Nanobody mutations against a cysteine-rich CPCC domain

Cysteine is the signature residue of this site, recurring in a loop near the start of the target, a cysteine-rich CPCC domain-containing protein from Oscillospiraceae.

Target sequence: MKMKCACCGQGTVAEEYDICPVCGWEKDNVQEKFIGFAGGANRLCLAEAREMFRETGYSDERSESEK

Starting nanobody: QVQLQESGGGLVQAGGSLRLSCAASERLSSLYNMGWFRQGPGKEREFAAAIDLSDGSTYYADSVKGRFTISRDNDKNTVYLQMNSLKPDDTAVYYCAASDVPFYGDYSLENFYDYWGQGTQVTVSS

Predicted complex (target, then binder):
Amino acid sequence: MKMKCACCGQGTVAEEYDICPVCGWEKDNVQEKFIGFAGGANRLCLAEAREMFRETGYSDERSESEK
Amino acid sequence: QVQLQESGGGLVQAGGSLRLSCAASERLSSLYNMGWFRQGPGKEREFAAAIDLSDGSTYYADSVKGRFTISRDNDKNTVYLQMNSLKPDDTAVYYCAASDVPFYGDYSLENFYDYWGQGTQVTVSS
């Protein structure tokens, strides 16, 4: 069943570890339950990723910023 | 696709009570989350309360906790906001919001709700 991306609320994901097509957040049940937990499937915790999305449109530094 | 109609707003004295209703155009069993947001004069819209329709869990903003109660009536496809001990600061347009796509996490985030009512005015006089 599709669910809204926990980071952006815009994209949808179906299974744990799916990557949101809008913001790039990887679905991680632990990080979504404990929003201050960093270093799961995503480098940033969910709280930080939401702030990053608000500022940049992405859940973390963009792949282009990594060149 | 989901239409929401708020009702029950009006003028009430401080310390009074009011119950808002939000009727949905679809059965509540086909929705996942519903909530109430409010916008006071000159303020940004803020979260008030939400209900997870799958398990009945409820969530409240700190400013209304203990005074407001969200509930539902599945037979009427309606969610309610019971507002007690009202204060002038509760004066706002109250909006009902819903999602028919499940989400896990912070129910206070407006961008997670796809459907919105037109709002109902609540005015609390001193």

The structures and binding effects described here are plausible, but they were computed and never measured. Residues are numbered sequentially along each chain, not by an antibody scheme. Each design was made from the best design so far and compared with it.

The first design introduced V101I and L109F in the binder's CDR3 loop. The starting nanobody had no reliable pose, so the old residues had no assignable contacts. The pair was predicted to boost binding and was kept. Ile101 lay against target Met3 and Lys4, and Phe109 against target Cys7 and Arg50. Both added hydrophobic surface, though their contributions could not be separated.

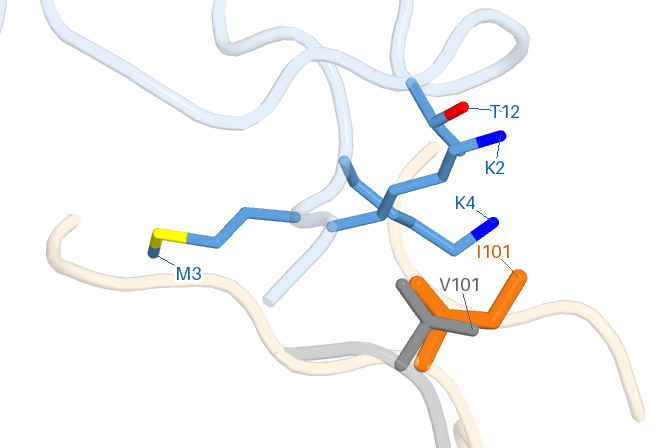
V101I beside target Met3, Lys4 and Thr12, with the old side chain gray, the new one orange and target residues blue. Dashes in these pictures mark polar contacts in a single prediction; the text follows the consensus of the predictions, so the two can differ.

Next came P102E and N111Q. Binder Pro102 had touched target Met1 and shared a backbone hydrogen bond with Lys4, while binder Asn111 hydrogen-bonded to the backbone of target Cys8. Predicted binding diminished. Glu102 kept the backbone bond and rested on Met3, but Gln111 only grazed the cysteine loop, perhaps too long to place its amide as asparagine had.

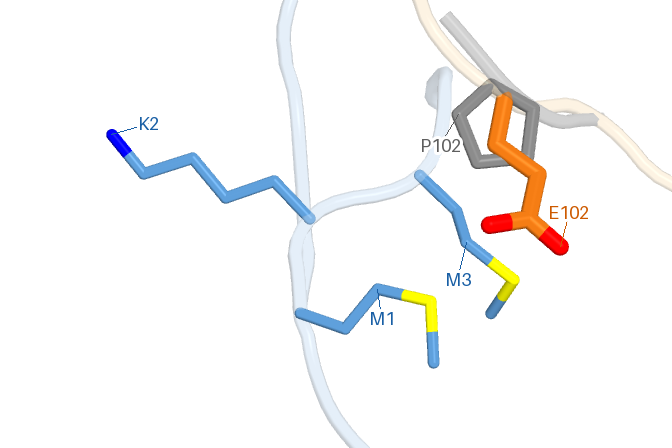
P102E near target Met1, Lys2 and Met3.

F109V and N111W replaced the ring on target Cys7 and Arg50 and the amide bonded to Cys8. Together they were predicted to destabilize the complex severely. No dependable pose remained, possibly because valine lacked reach or tryptophan crowded the loop.

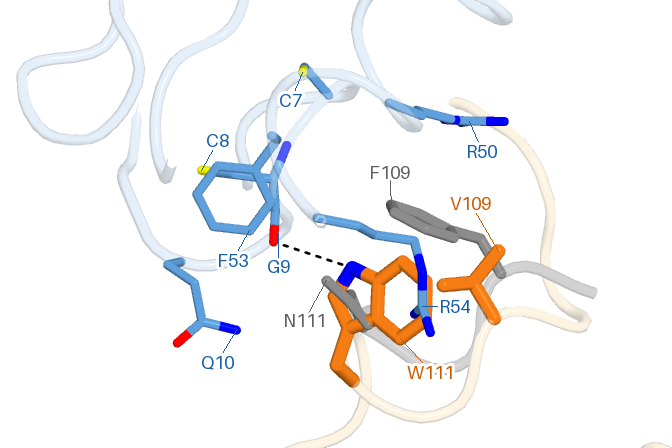
N111W and F109V with target Cys7, Cys8 and Arg50.

F109D and N111G altered the same contacts with target Cys7, Arg50 and Cys8. A steep fall in binding was predicted, and the pose became uncertain. Aspartate might in principle pair with arginine, but this design had given up both a broad packing surface and a hydrogen-bonding side chain.

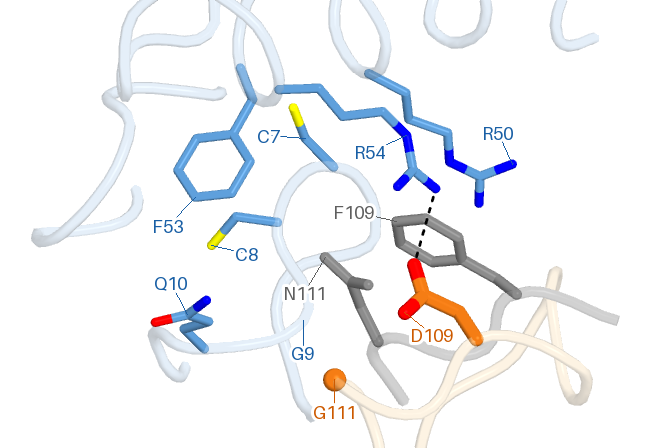
N111G and F109D with target Cys7, Cys8 and Arg50.

P102L and D106F changed the proline beside target Met1 and the aspartate that formed a salt bridge with target Arg50. The complex was predicted to be greatly destabilized, and the binder could not be placed with confidence. Loss of the charge pair was a likely cause, although the leucine may have contributed.

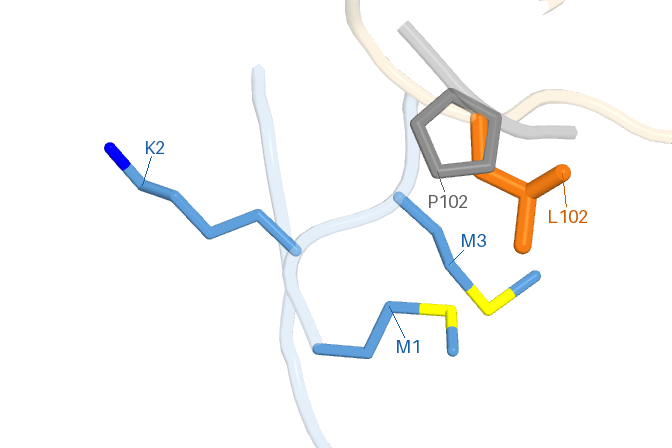
P102L near target Met1, Lys2 and Met3.

I101V and N111G shortened the side chain lying on target Met3 and Lys4 and removed the one bonded to Cys8. These mutations were predicted to diminish binding. Val101 retained Lys4 but lost Met3, and Gly111 merely brushed Cys8 and Gly9. The pose survived, so the asparagine was not essential for docking, but either lost contact could explain the decline.

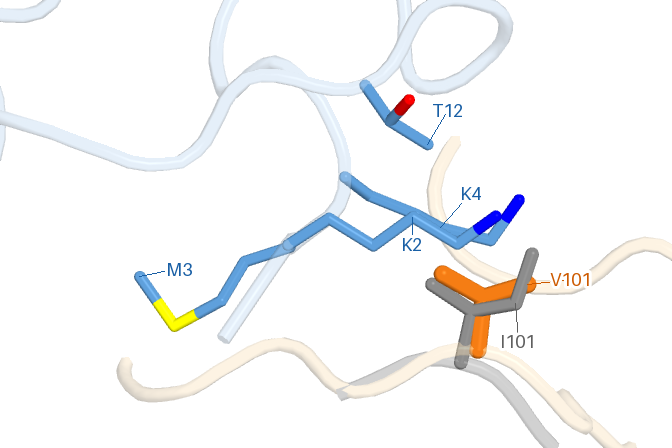
I101V with target Met3, Lys4 and Thr12.

F112W enlarged a binder ring that sat against target Lys4, Ala6 and Gly9. The prediction was a less stable complex. Trp112 kept Lys4 and Ala6 and traded Gly9 for Cys5, suggesting that the wider ring fitted this stretch less comfortably.

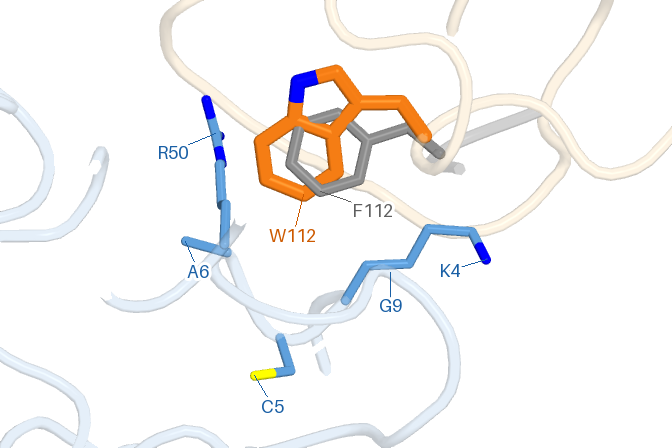
F112W with target Lys4, Cys5, Ala6 and Gly9.

F109G removed the side chain covering target Cys7 and Arg50. It was predicted to diminish binding, and no clear pose emerged. As a lone mutation, it implicated position 109 directly. An aromatic face can cover a cysteine and lie along an arginine, whereas glycine offers no such surface and may loosen the loop.

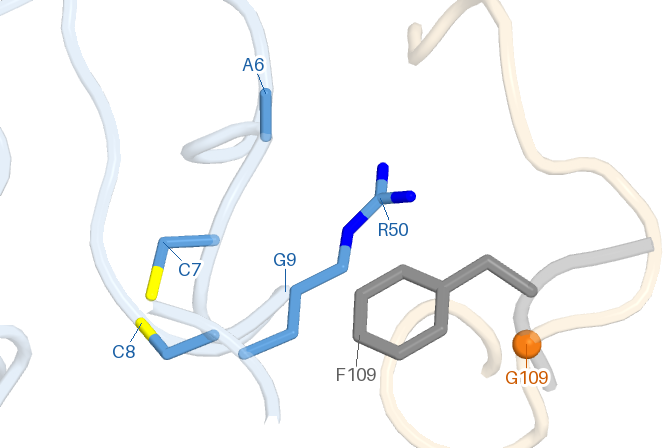
F109G with target Cys7, Cys8 and Arg50.

P102E was then paired with F103S, changing the proline next to target Met1 and a phenylalanine resting on target Lys4. Predicted binding dropped sharply, leaving no trustworthy pose. Glu102 had held a pose earlier, so suspicion fell on Ser103, probably too small and polar to cover the lysine's hydrocarbon stem.

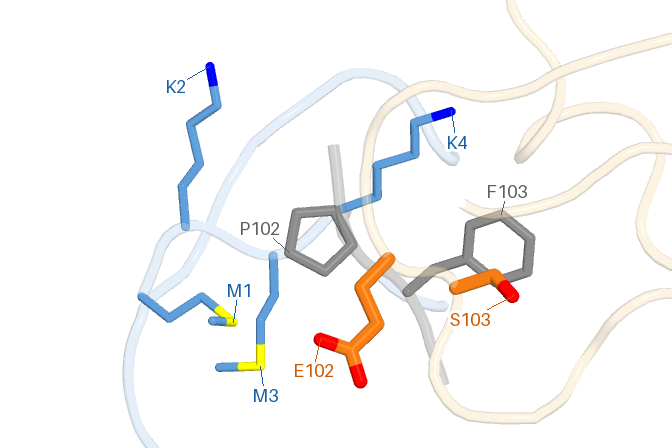
P102E and F103S near target Met1, Met3 and Lys4.

F112Y added a hydroxyl to the ring contacting target Lys4, Ala6 and Gly9. This was predicted to stabilize the complex, and it became the best design so far. Tyr112 lay on Lys4 and Ala6 with no new hydrogen bond to the target, so the contacts did not explain the gain.

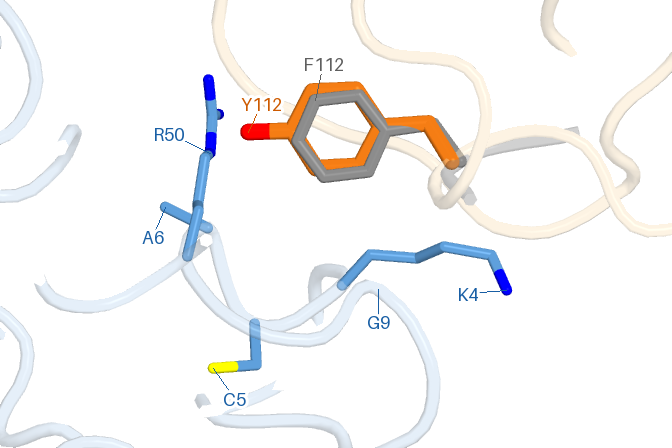
F112Y with target Lys4, Ala6 and Gly9.

F109L and Y112A replaced two binder rings, one on target Cys7 and Arg50 and the other on Lys4 and Ala6. The pair was predicted to diminish binding drastically. The pose was lost, presumably along with much of the packing on either side of the cysteines.

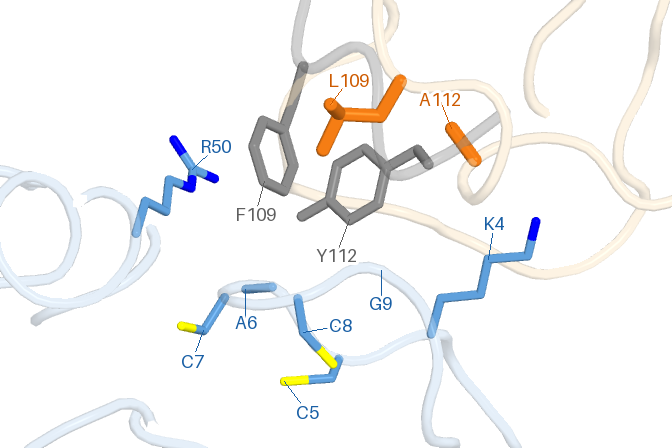
Y112A and F109L with target Lys4, Ala6, Cys7 and Arg50.

F109M put a flexible chain where the ring had met target Cys7 and Arg50. Strong destabilization of the complex was predicted, with no settled pose. Methionine is also large and hydrophobic, so the position seemed to need a flat, rigid shape as well.

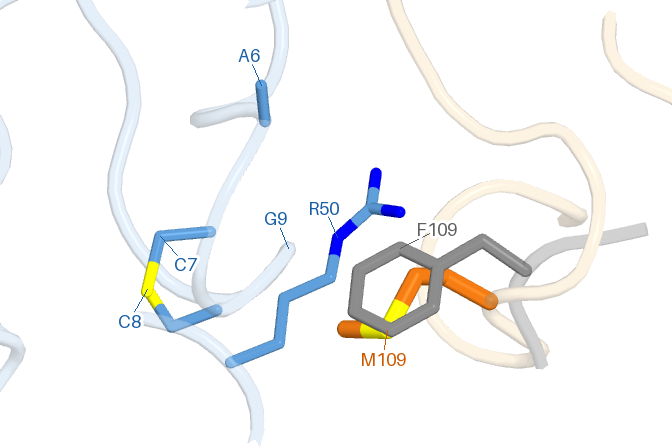
F109M with target Ala6, Cys7 and Arg50.

F109L returned alongside Y112D, again replacing the rings on target Cys7 and Arg50 and on Lys4 and Ala6. Binding was predicted to be much diminished, and docking was unreliable. Any attraction between Asp112 and Lys4 apparently could not make up for two missing rings.

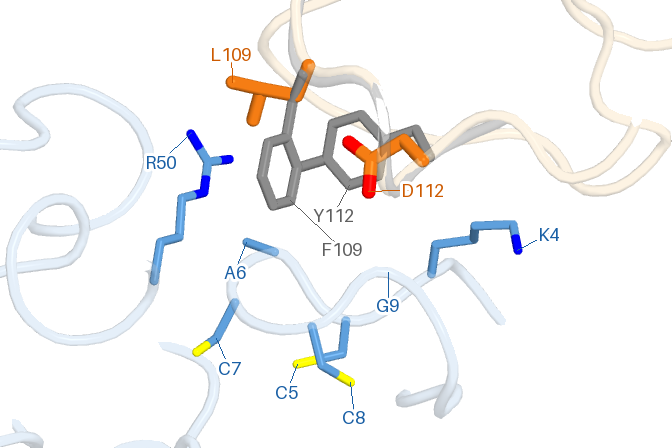
Y112D and F109L, laid onto the earlier design's pose, with target Lys4, Ala6, Cys7 and Arg50.

F109Q swapped the ring against target Cys7 and Arg50 for a polar amide. This mutation was predicted to destabilize the complex markedly. No credible pose was found, consistent with hydrogen-bonding capacity being a poor substitute for aromatic packing here.

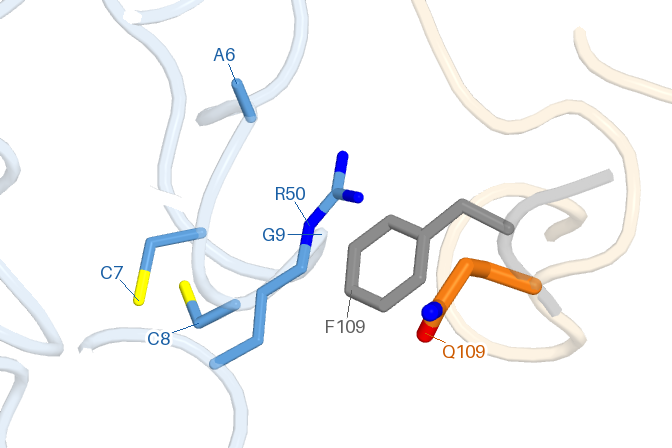
F109Q with target Ala6, Cys7 and Arg50.

P102R and Y112D changed the proline, which by now touched target Met1 and Met3, and the tyrosine on Lys4 and Ala6. A large loss of binding was predicted. The pose dissolved even with Phe109 intact. Arginine may have been repelled by target Lys2 and Lys4, or the missing ring at 112 may have been enough.

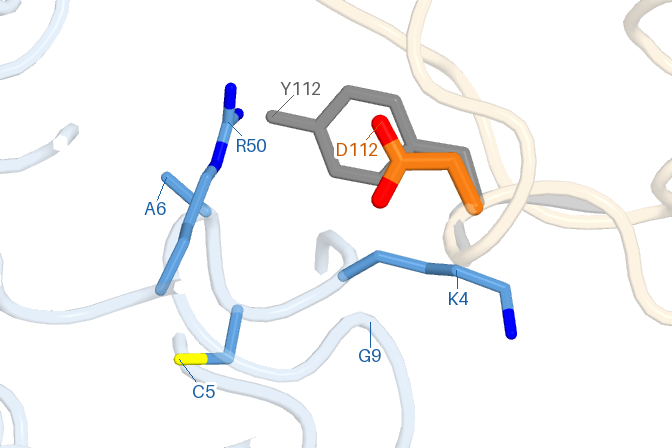
Y112D, laid onto the earlier design's pose, with target Lys4, Ala6 and Gly9.

F109Y and Y112W enlarged the rings on target Cys7 and Arg50 and on Lys4 and Ala6. The combination was predicted to destabilize the complex. Yet both rings kept their partners and gained hydrogen bonds to the target backbone, Tyr109 at Cys7 and Trp112 at Cys5. The contacts gave no reason for the decline, though tryptophan at 112 had already been unfavorable alone.

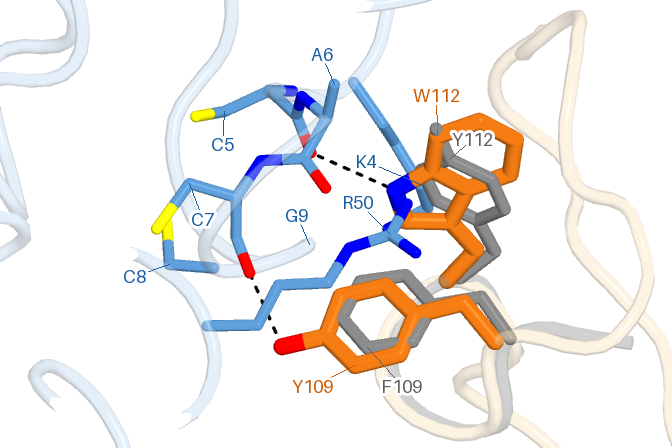
F109Y and Y112W with target Lys4, Cys5, Cys7 and Arg50.

N33D changed a CDR1 residue with no lasting target contact, while F109E replaced the ring on target Cys7 and Arg50. Predicted binding diminished greatly, and the binder had no definite pose. This matched the other nonaromatic residues at 109, although an effect of Asp33 could not be excluded.

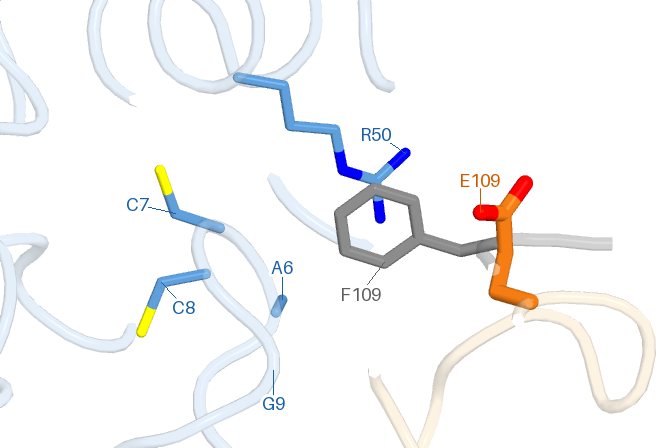
F109E with target Ala6, Cys7 and Arg50.

P102M and Y112H altered the residues lying on target Met1 and Met3 and on Lys4 and Ala6. The design was predicted to form a far less stable complex and had no reliable pose. Histidine's smaller, more polar ring may have packed poorly, or methionine may have left the loop too flexible.

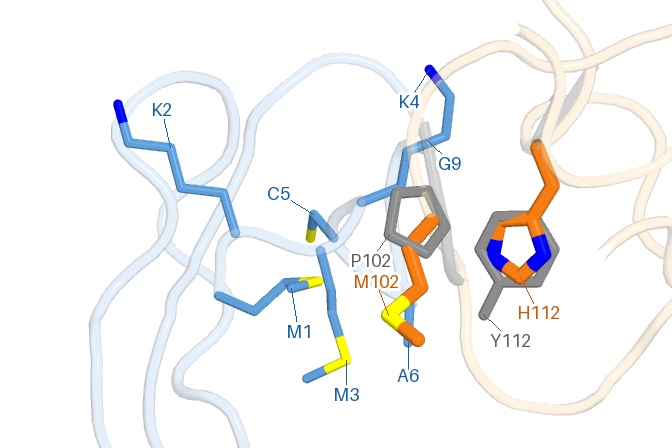
P102M and Y112H with target Met1, Met3, Lys4 and Ala6.

P102F and Y104D replaced the proline on target Met1 and Met3 and a tyrosine that only skimmed Met3. They were predicted to boost binding and were kept. Phe102 retained both methionine contacts and the backbone hydrogen bond with Lys4, while Asp104 made no persistent contact. The ring may have covered the methionines better, or the added negative charge may have suited the nearby lysines; neither mutation was tested alone.

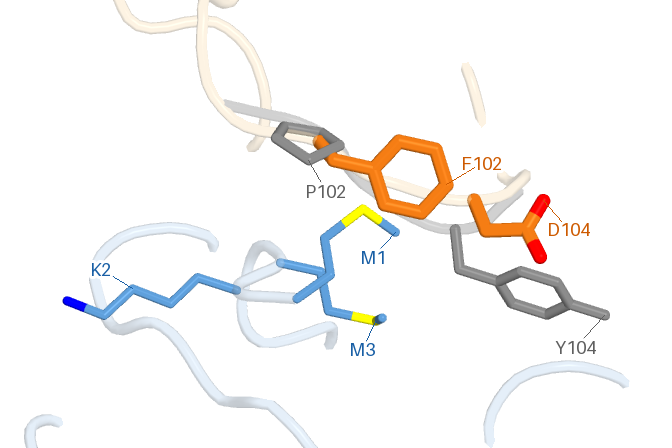
P102F and Y104D near target Met1, Lys2 and Met3.

This was the best design overall, carrying V101I, P102F, Y104D, L109F and F112Y. It was predicted to bind far better than the starting nanobody, with moderate confidence in the modelled interface.

Final nanobody: QVQLQESGGGLVQAGGSLRLSCAASERLSSLYNMGWFRQGPGKEREFAAAIDLSDGSTYYADSVKGRFTISRDNDKNTVYLQMNSLKPDDTAVYYCAASDIFFDGDYSFENYYDYWGQGTQVTVSS

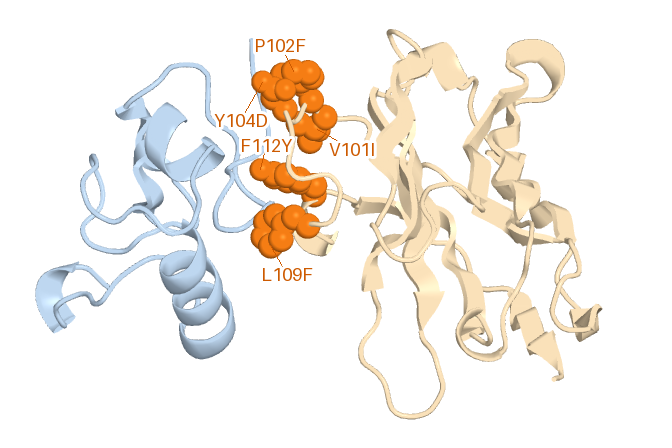
The whole final complex, with the target pale blue, the binder pale orange and side chains that differ from the start as orange spheres.

The predictions favored a CDR3 that laid hydrophobic side chains along the target's N-terminal loop and reached across to Arg50 on its helix. The clearest preference was for phenylalanine at binder position 109, against target Cys7 and Arg50. At 112, over target Lys4 and Ala6, tyrosine was preferred to phenylalanine, and phenylalanine to tryptophan. Binder Ile101, Phe102 and Phe103 together covered target Met1, Met3, Lys4 and Thr12, though their support came only from paired mutations.

Polar contacts framed this packing: the backbone of binder residue 102 bonded to that of target Lys4, binder Asn111 bonded to the Cys8 backbone, and binder Asp106 and Asp114 formed salt bridges with Arg50 and Lys4, respectively. The predictions argued against nonaromatic residues at 109 and tryptophan at 112. Less directly, they argued against small or polar replacements for the rings at 103 and 112, and against giving up Asp106 or Asn111.